Tuning an antibody against a YlxP-like protein

The starting design is an antibody Fv that lies across the strands of a YlxP-like protein from Chloroflexota, reaching a helix on one side and a loop on the other.

Target sequence: MTVGLLSLHILIPGCRSLKEKRSRIKPLIARLRKEFNVSVAEMDYQDTWQEALLMVATVSNHQDHSQRSLQAVTDWIERCWPDVTIVNDTYEFL

Starting design: VH: EVQLVESGGGLVQPGGSLRLSCAASGFTLTFYSLSWVRQAPGKGLEWVASIRIGKGKTDYADSVKGRFTISADTSKNTAYLQMNSLRAEDTAVYYCARLVTFPGLKMLWGQGTLVTVSS VL: DIQMTQSPSSLSASVGDRVTITCRASQDNGGIFAWYQQKPGKAPKLLIYSINRLQSGVPSRFSGSGSGTDFTLTISSLQPEDFATYYCQQLYSNTSTFGQGTKVEIK

This is the structural model for those sequences.
């Protein structure tokens, strides 16, 4: 039994307000939940315009499945969501 | 305890090659980004290369592009910097560093290994 | 393509002085800024990350600020142990750039 955690530090280039940040991040979070059946939350930088820390979680019987699922999330963001830049992606399995 | 230990530094002649190693313990290297940063004697810090190990994505400073290759062997929990066509200006202490995202973005550094390029 | 310019290159100050070091990026790419302290013969030590966040174990006399292309490290009351060289760093995507450093000498 494995809980997989992906920590994503994201830049939002050119973002100039918290309102703009919300409009750019909330659709991303919603799409990740729908597309990958994962839990997603913004964990830090809520009051910062150009940064977000997202945590993505999944549960699986096997670490390999959890790892592949979380790596697919980062691949998809980089391919399909060019509005943001991933500075770092860190994976943990509990 | 989380550790990064660099090795493989030494004296090498110009035009030569050297491979640095960065052995990780206390964490699984596959799950992190790793960077090499160097410091020439009496000079400042210079970023050299980075790898997102789980993705295999690499990036290099212009000063080393085409001569240096960053890589990792996840089975040995070790990252490498292959340095070819070495020049005197590559003389430096080479640090490896792990990029940590949670609870905040930071680099955690090893102790460094000295590379001297001299005739 | 980003250049990071620190100023001053060096300074001398007395214990108790307020010290300000600035770092200017050549363009605003939205990168993440950090500050490091380095003493002779040691690896760099992280002081400030994400512009203004204090690293655990770092004294509260250190603070960071800035936006756009201009960033500042402030030491509110300089102590003898603060003799060191200070570097700013920008992280953007999978790349990084350091400033050239500022040497702080205690009178």
């Amino acid at each position: 039994m494995t809980v997989g955690l992906l920590s994503l530090h994201i830049l939002i280039p050119g973002c100039r307000s918290l309102k703009e940040k919300r409009s750019r991040i909330k659709p991303l979070i919603a799409r990740l939940r729908k597309e990958f059946n994962v839990s997603v939350a913004e964990m830090d930088y809520q009051d910062t315009w150009q940064e977000a820390l997202l945590m993505v979680a999944t549960v699986s019987n096997h670490q390999d499945h959890s790892q592949r699922s979380l790596q697919a999330v980062t691949d998809w963001i980089e391919r399909c969501w060019p509005d943001v830049t991933i500075v770092n992606d860190t994976y943990e399995f509990l | 305890e989380v550790q990064l230990v660099e090795s493989g530094g030494g004296l090498v002649q110009p035009g030569g090659s050297l491979r640095l190693s960065c052995a990780a313990s206390g964490f699984t290297l596959t799950f992190y980004s790793l960077s090499w940063v160097r410091q020439a004697p009496g000079k400042g810090l210079e970023w050299v290369a980075s790898i997102r190990i789980g993705k295999g994505k690499t990036d290099y400073a212009d000063s080393v592009k085409g001569r240096f290759t960053i890589s990792a062997d996840t089975s040995k929990n070790t990252a490498y910097l292959q340095m070819n066509s070495l020049r005197a200006e590559d003389t430096a202490v080479y640090y490896c560093a792990r990029l940590v995202t949670f609870p905040g973005l930071k680099m955690l550094w090893g102790q460094g290994t000295l590379v001297t390029v001299s005739s | 393509d980003i250049q990071m310019t620190q100023s001053p290159s060096s300074l001398s100050a007395s214990v108790g002085d307020r010290v300000t070091i600035t770092c200017r990026a050549s363009q605003d790419n939205g990168g993440i800024f950090a500050w490091y302290q380095q003493k002779p013969g040691k690896a760099p030590k992280l002081l400030i990350y994400s512009i203004n966040r204090l690293q655990s174990g770092v004294p509260s006399r250190f603070s960071g600020s800035g936006s756009g292309t201009d960033f500042t490290l402030t030491i509110s009351s300089l102590q003898p142990e603060d003799f060191a060289t200070y570097y700013c760093q920008q992280l953007y995507s999978n790349t990084s750039t350091f400033g050239q450093g500022t040497k702080v000498e205690i009178k």

Numbering runs sequentially along each chain. Heavy Phe31 pairs its backbone with target Tyr91 and rests against that ring and target Phe93. Heavy Ser33 and Thr101 hydrogen bond to target Asn88, while heavy Arg52, heavy Lys55 and light Arg53 meet acidic side chains. Light Ile32 and Tyr92 cover target Leu11.

All structures and outcomes here come from computation, and none has been measured. Each mutant is compared with the reference, the best design up to that point.

1. Would swapping light tyrosine 49 to phenylalanine disrupt binding? This framework residue only grazes target Tyr45. Prediction: No, binding looks undisturbed. Phenylalanine grazes the same ring, so the hydroxyl seems dispensable. The starting design stays the reference.

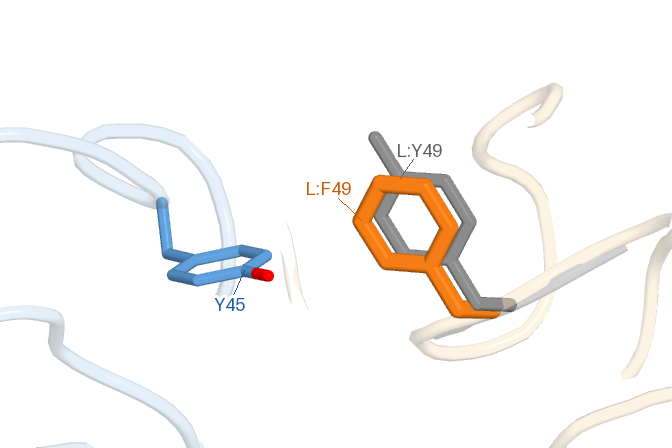
Light tyrosine 49 to phenylalanine beside target Tyr45, with the old side chain gray, the new one orange and the target blue. Only one of the repeated predictions is pictured each time, with dashes for its possible hydrogen bonds; a bond that most other predictions lack is treated as absent in the text.

2. Should heavy glycine 54 to leucine go into affinity maturation? This CDR-H2 glycine makes a backbone hydrogen bond to Gln71 on the target's helix. Prediction: Yes, it seems to boost binding. Leucine keeps that bond and settles against target Gln67, Gln71 and Tyr91, probably filling space between helix and strand. This mutant becomes the reference.

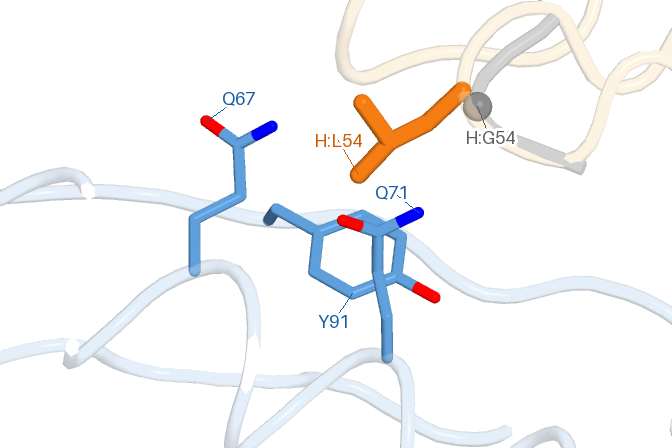
Heavy glycine 54 to leucine, with target Gln67, Gln71 and Tyr91.

3. How does light asparagine 94 to glycine rate? The asparagine, in CDR-L3, has no lasting contact with the target. Prediction: Neutral, most likely. Glycine just brushes target Val87, while light Ile32 loses its contact there. Little seems to depend on this side chain, and the swap is not kept.

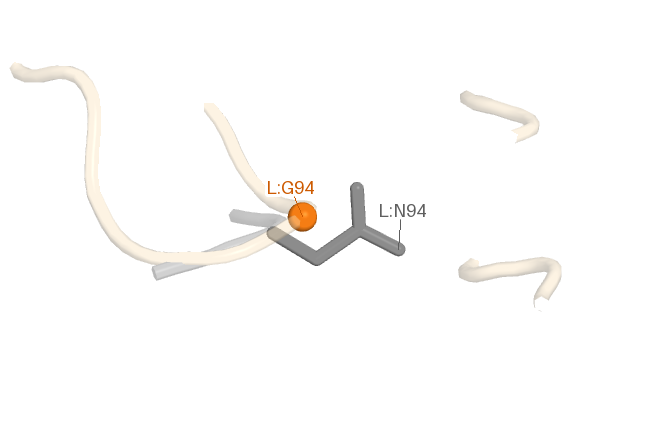
Light asparagine 94 to glycine, with no target residue near enough to show.

4. Does heavy leucine 54 to valine make a stronger or weaker binder? Leucine lies against target Gln67, Gln71 and Tyr91. Prediction: Weaker. Valine retains the backbone bond and contacts with target Gln71 and Tyr91 but misses Gln67, suggesting that it is too short. Heavy Leu105 also loses contacts elsewhere. Leucine stays.

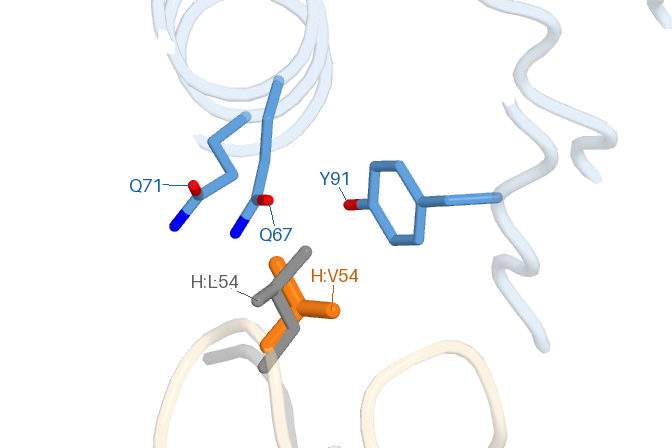
Heavy leucine 54 to valine, with target Gln67, Gln71 and Tyr91.

5. Would heavy leucine 54 to asparagine disrupt binding? This puts a polar group of similar size where leucine meets target Gln67, Gln71 and Tyr91. Prediction: Yes, binding is weakened. Only the contact with target Tyr91 survives, so the site appears to prefer nonpolar bulk. The reference is unchanged.

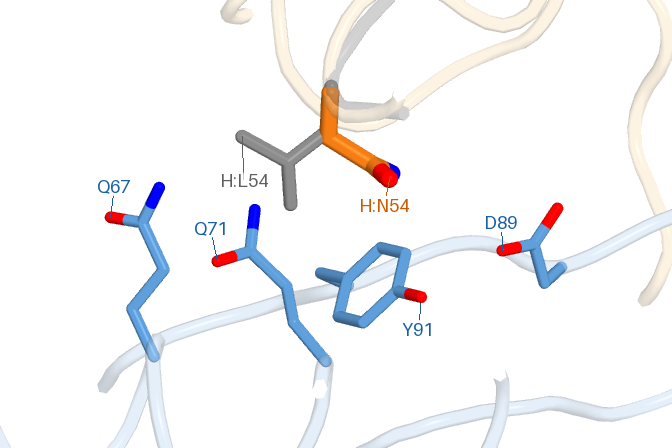
Heavy leucine 54 to asparagine, with target Gln67, Gln71, Asp89 and Tyr91.

6. Is heavy arginine 52 to isoleucine worth taking forward? This CDR-H2 arginine forms salt bridges with target Glu78 and Asp89. Prediction: No, it seems to undermine binding severely. The mutant cannot be placed reliably on the target. Isoleucine has neither the charge nor the reach to link those acids, so an anchor is probably lost.

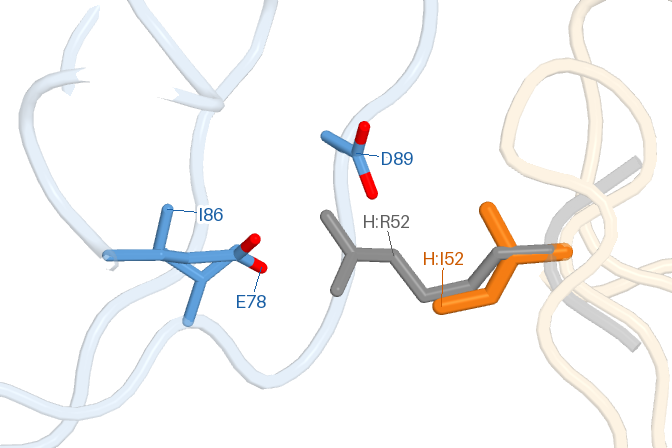
Heavy arginine 52 to isoleucine, with target Glu78, Ile86 and Asp89.

7. How does heavy serine 33 to glutamate rate? The small CDR-H1 serine hydrogen bonds to target Asn88. Prediction: Very harmful, most likely. No dependable bound arrangement emerges to show why, but a long, charged side chain may crowd this spot on an already acidic surface. Serine stays.

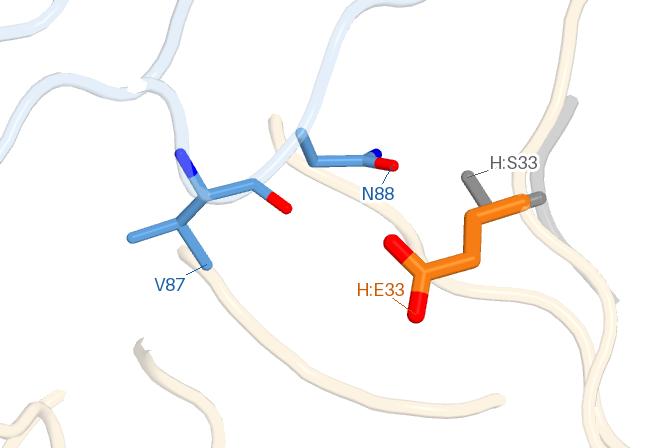
Heavy serine 33 to glutamate, laid onto the earlier design's pose, with target Val87 and Asn88.

8. Is the heavy valine 100 to glycine mutant stronger or weaker than the reference? This CDR-H3 valine makes only glancing contact with target Asn88. Prediction: Stronger. Gly100 forms a backbone hydrogen bond to target Asn88, perhaps because a more flexible loop can approach more closely. Light Tyr49 also settles onto target Tyr45, although heavy Leu105 leaves target His9, Val87 and Asn88. The swap joins heavy Leu54 in the reference.

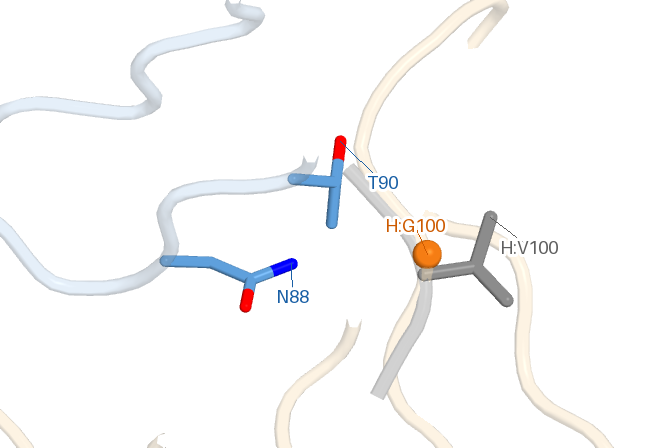
Heavy valine 100 to glycine, with target Asn88 and Thr90.

9. Would light arginine 53 to serine disrupt binding? From CDR-L2, the arginine forms a salt bridge with target Asp44 and leans on target Tyr45. Prediction: Yes, binding suffers. Serine makes no stable contact, and heavy Thr101 loses its hydrogen bond to target Thr90. Engaging this loop probably takes both length and positive charge, so arginine stays.

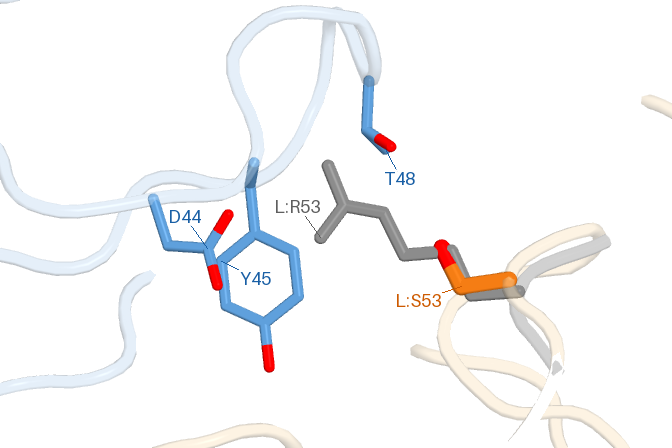
Light arginine 53 to serine, with target Asp44, Tyr45 and Thr48.

10. Should heavy serine 33 to aspartate go into affinity maturation? Serine's hydrogen bond partner is target Asn88. Prediction: No, it seems to weaken binding sharply. Aspartate still bonds to target Asn88 but sits close to target Asp89, and heavy Gly100 and Thr101 lose bonds to target Asn88 and Thr90, respectively. Charge repulsion would explain why both aspartate and glutamate fare so poorly here.

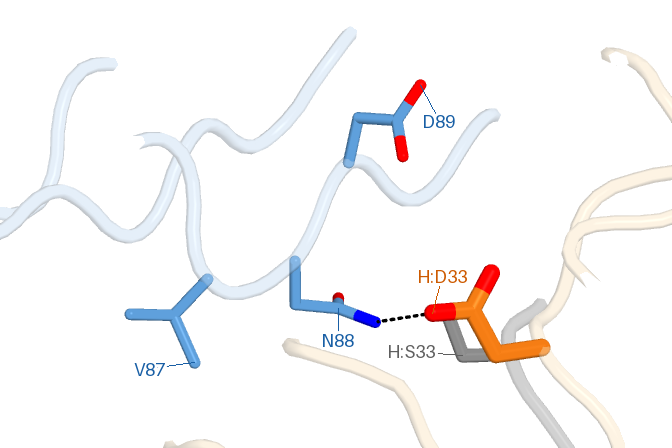
Heavy serine 33 to aspartate, with target Val87, Asn88 and Asp89.

11. How does heavy methionine 107 to glutamate rate? This CDR-H3 residue has no persistent contact with the target. Prediction: Beneficial, most likely. Glutamate has none either, so direct contacts do not explain the gain. Elsewhere, heavy Arg52 meets target Ile86, heavy Lys55 adds a salt bridge to target Glu78, and heavy Thr101 gains a backbone bond to target His9. CDR-H2 also gives up hydrogen bonds to target Gln71 and Thr74. The effect may be an indirect shift in fit, and this mutant becomes the reference.

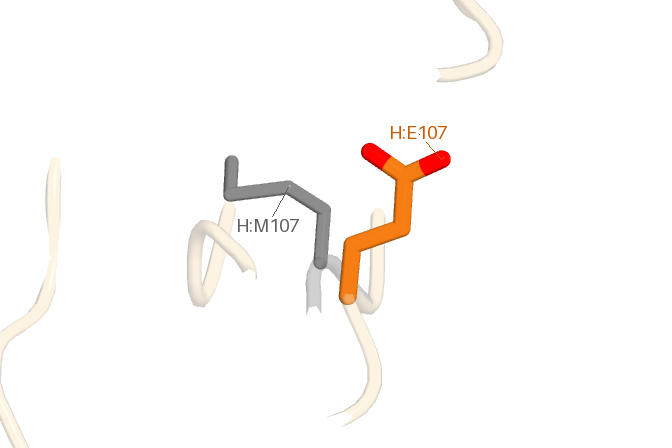
Heavy methionine 107 to glutamate, with no target residue near enough to show.

12. In this updated reference, does heavy leucine 54 to asparagine strengthen or weaken binding? Leucine still touches target Gln67, Gln71 and Tyr91, now without the backbone bond. Prediction: The mutant is weaker. Asparagine restores that bond to target Gln71 and both bonds to and touches Tyr91, but loses the packing against the glutamines. Hydrogen bonds apparently cannot replace leucine's fit, so leucine stays.

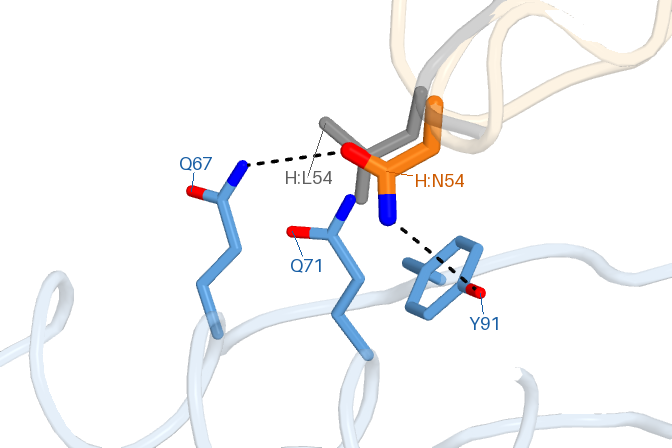
Heavy leucine 54 to asparagine, with target Gln67, Gln71 and Tyr91.

13. Would heavy phenylalanine 102 to proline disrupt binding? This CDR-H3 ring covers target Ser7, His9, Leu53 and Thr90. Prediction: No, binding looks about the same. Proline trades those contacts for a backbone hydrogen bond to target Tyr45. Its neighbors may compensate, since heavy Leu99 and Gly100 engage target Asn88, and heavy Thr101 reaches target Leu53 while losing its backbone bond to His9. The reference keeps phenylalanine.

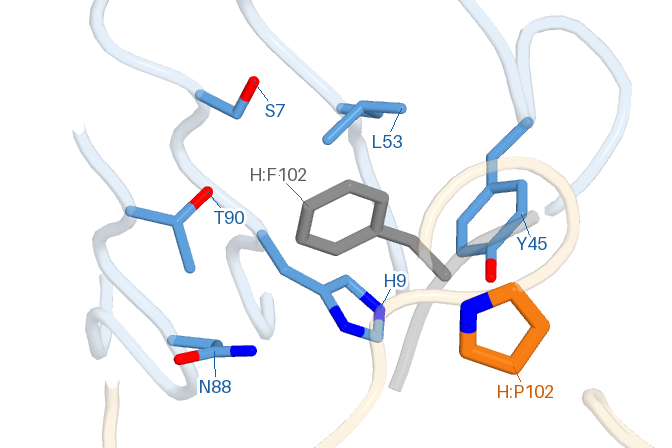
Heavy phenylalanine 102 to proline, with target Ser7, His9, Tyr45, Leu53, Asn88 and Thr90.

14. Is heavy leucine 105 to valine worth taking forward? This CDR-H3 leucine now rests on target Thr90. Prediction: No, it seems to undermine binding. Valine scarcely reaches that threonine, heavy Thr101 loses hydrogen bonds to target His9 and Asn88, and heavy Phe102 shifts from target Thr90 to Asn88. Leucine's extra length may help support the loop.

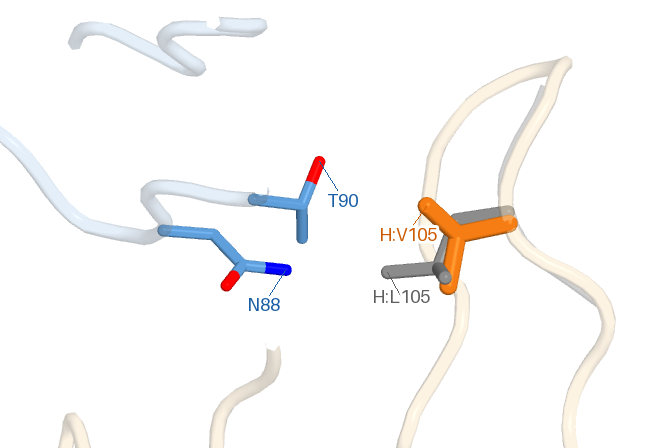
Heavy leucine 105 to valine, with target Asn88 and Thr90.

15. How does light aspartate 28 to asparagine rate? The aspartate sits in CDR-L1 without a regular partner on the target. Prediction: Neutral, most likely. Asparagine finds no partner either, suggesting that this charge matters little. The swap is not kept.

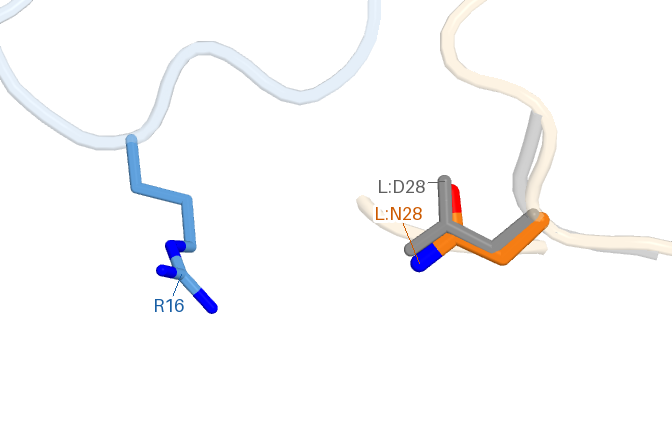
Light aspartate 28 to asparagine, with target Arg16.

The best design overall carries three heavy chain swaps: glycine 54 to leucine, valine 100 to glycine and methionine 107 to glutamate. It is predicted to bind far better than the start, and its interface is modelled with confidence.

Final design: VH: EVQLVESGGGLVQPGGSLRLSCAASGFTLTFYSLSWVRQAPGKGLEWVASIRILKGKTDYADSVKGRFTISADTSKNTAYLQMNSLRAEDTAVYYCARLGTFPGLKELWGQGTLVTVSS VL: DIQMTQSPSSLSASVGDRVTITCRASQDNGGIFAWYQQKPGKAPKLLIYSINRLQSGVPSRFSGSGSGTDFTLTISSLQPEDFATYYCQQLYSNTSTFGQGTKVEIK

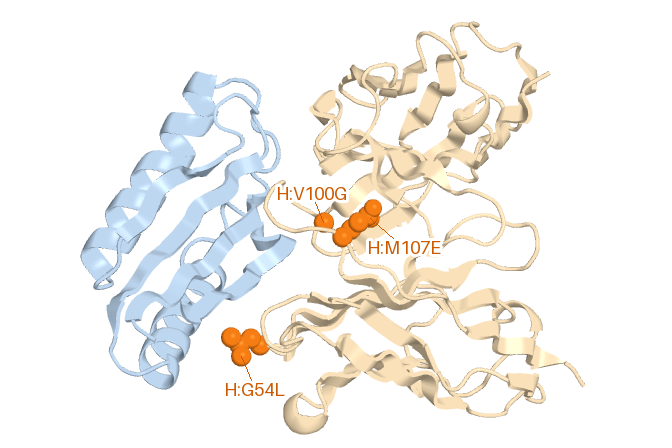
The final complex, with the target pale blue, the binder pale orange and the side chains that differ from the start as orange spheres.

So what does this target want? The predictions favor long, positive side chains facing its acids: heavy Arg52 at target Glu78 and Asp89 above all, and light Arg53 at target Asp44 and Asp47. They favor leucine at heavy 54, spanning target Gln67, Gln71 and Tyr91, and at heavy 105, beside target Thr90. Near target Asn88, they prefer small residues, serine at heavy 33 and glycine at heavy 100. Glutamate at heavy 107 seems to help indirectly.

Heavy Phe31, Lys55 and Thr101 and light Ile32 also carry the modelled interface, though no swap tests them. Heavy 102 and light 28, 49 and 94 each tolerate the one alternative tried. The predictions argue against valine at heavy 54 or 105, asparagine at heavy 54 and serine at light 53, and most strongly against losing heavy Arg52 or placing an acid at heavy 33.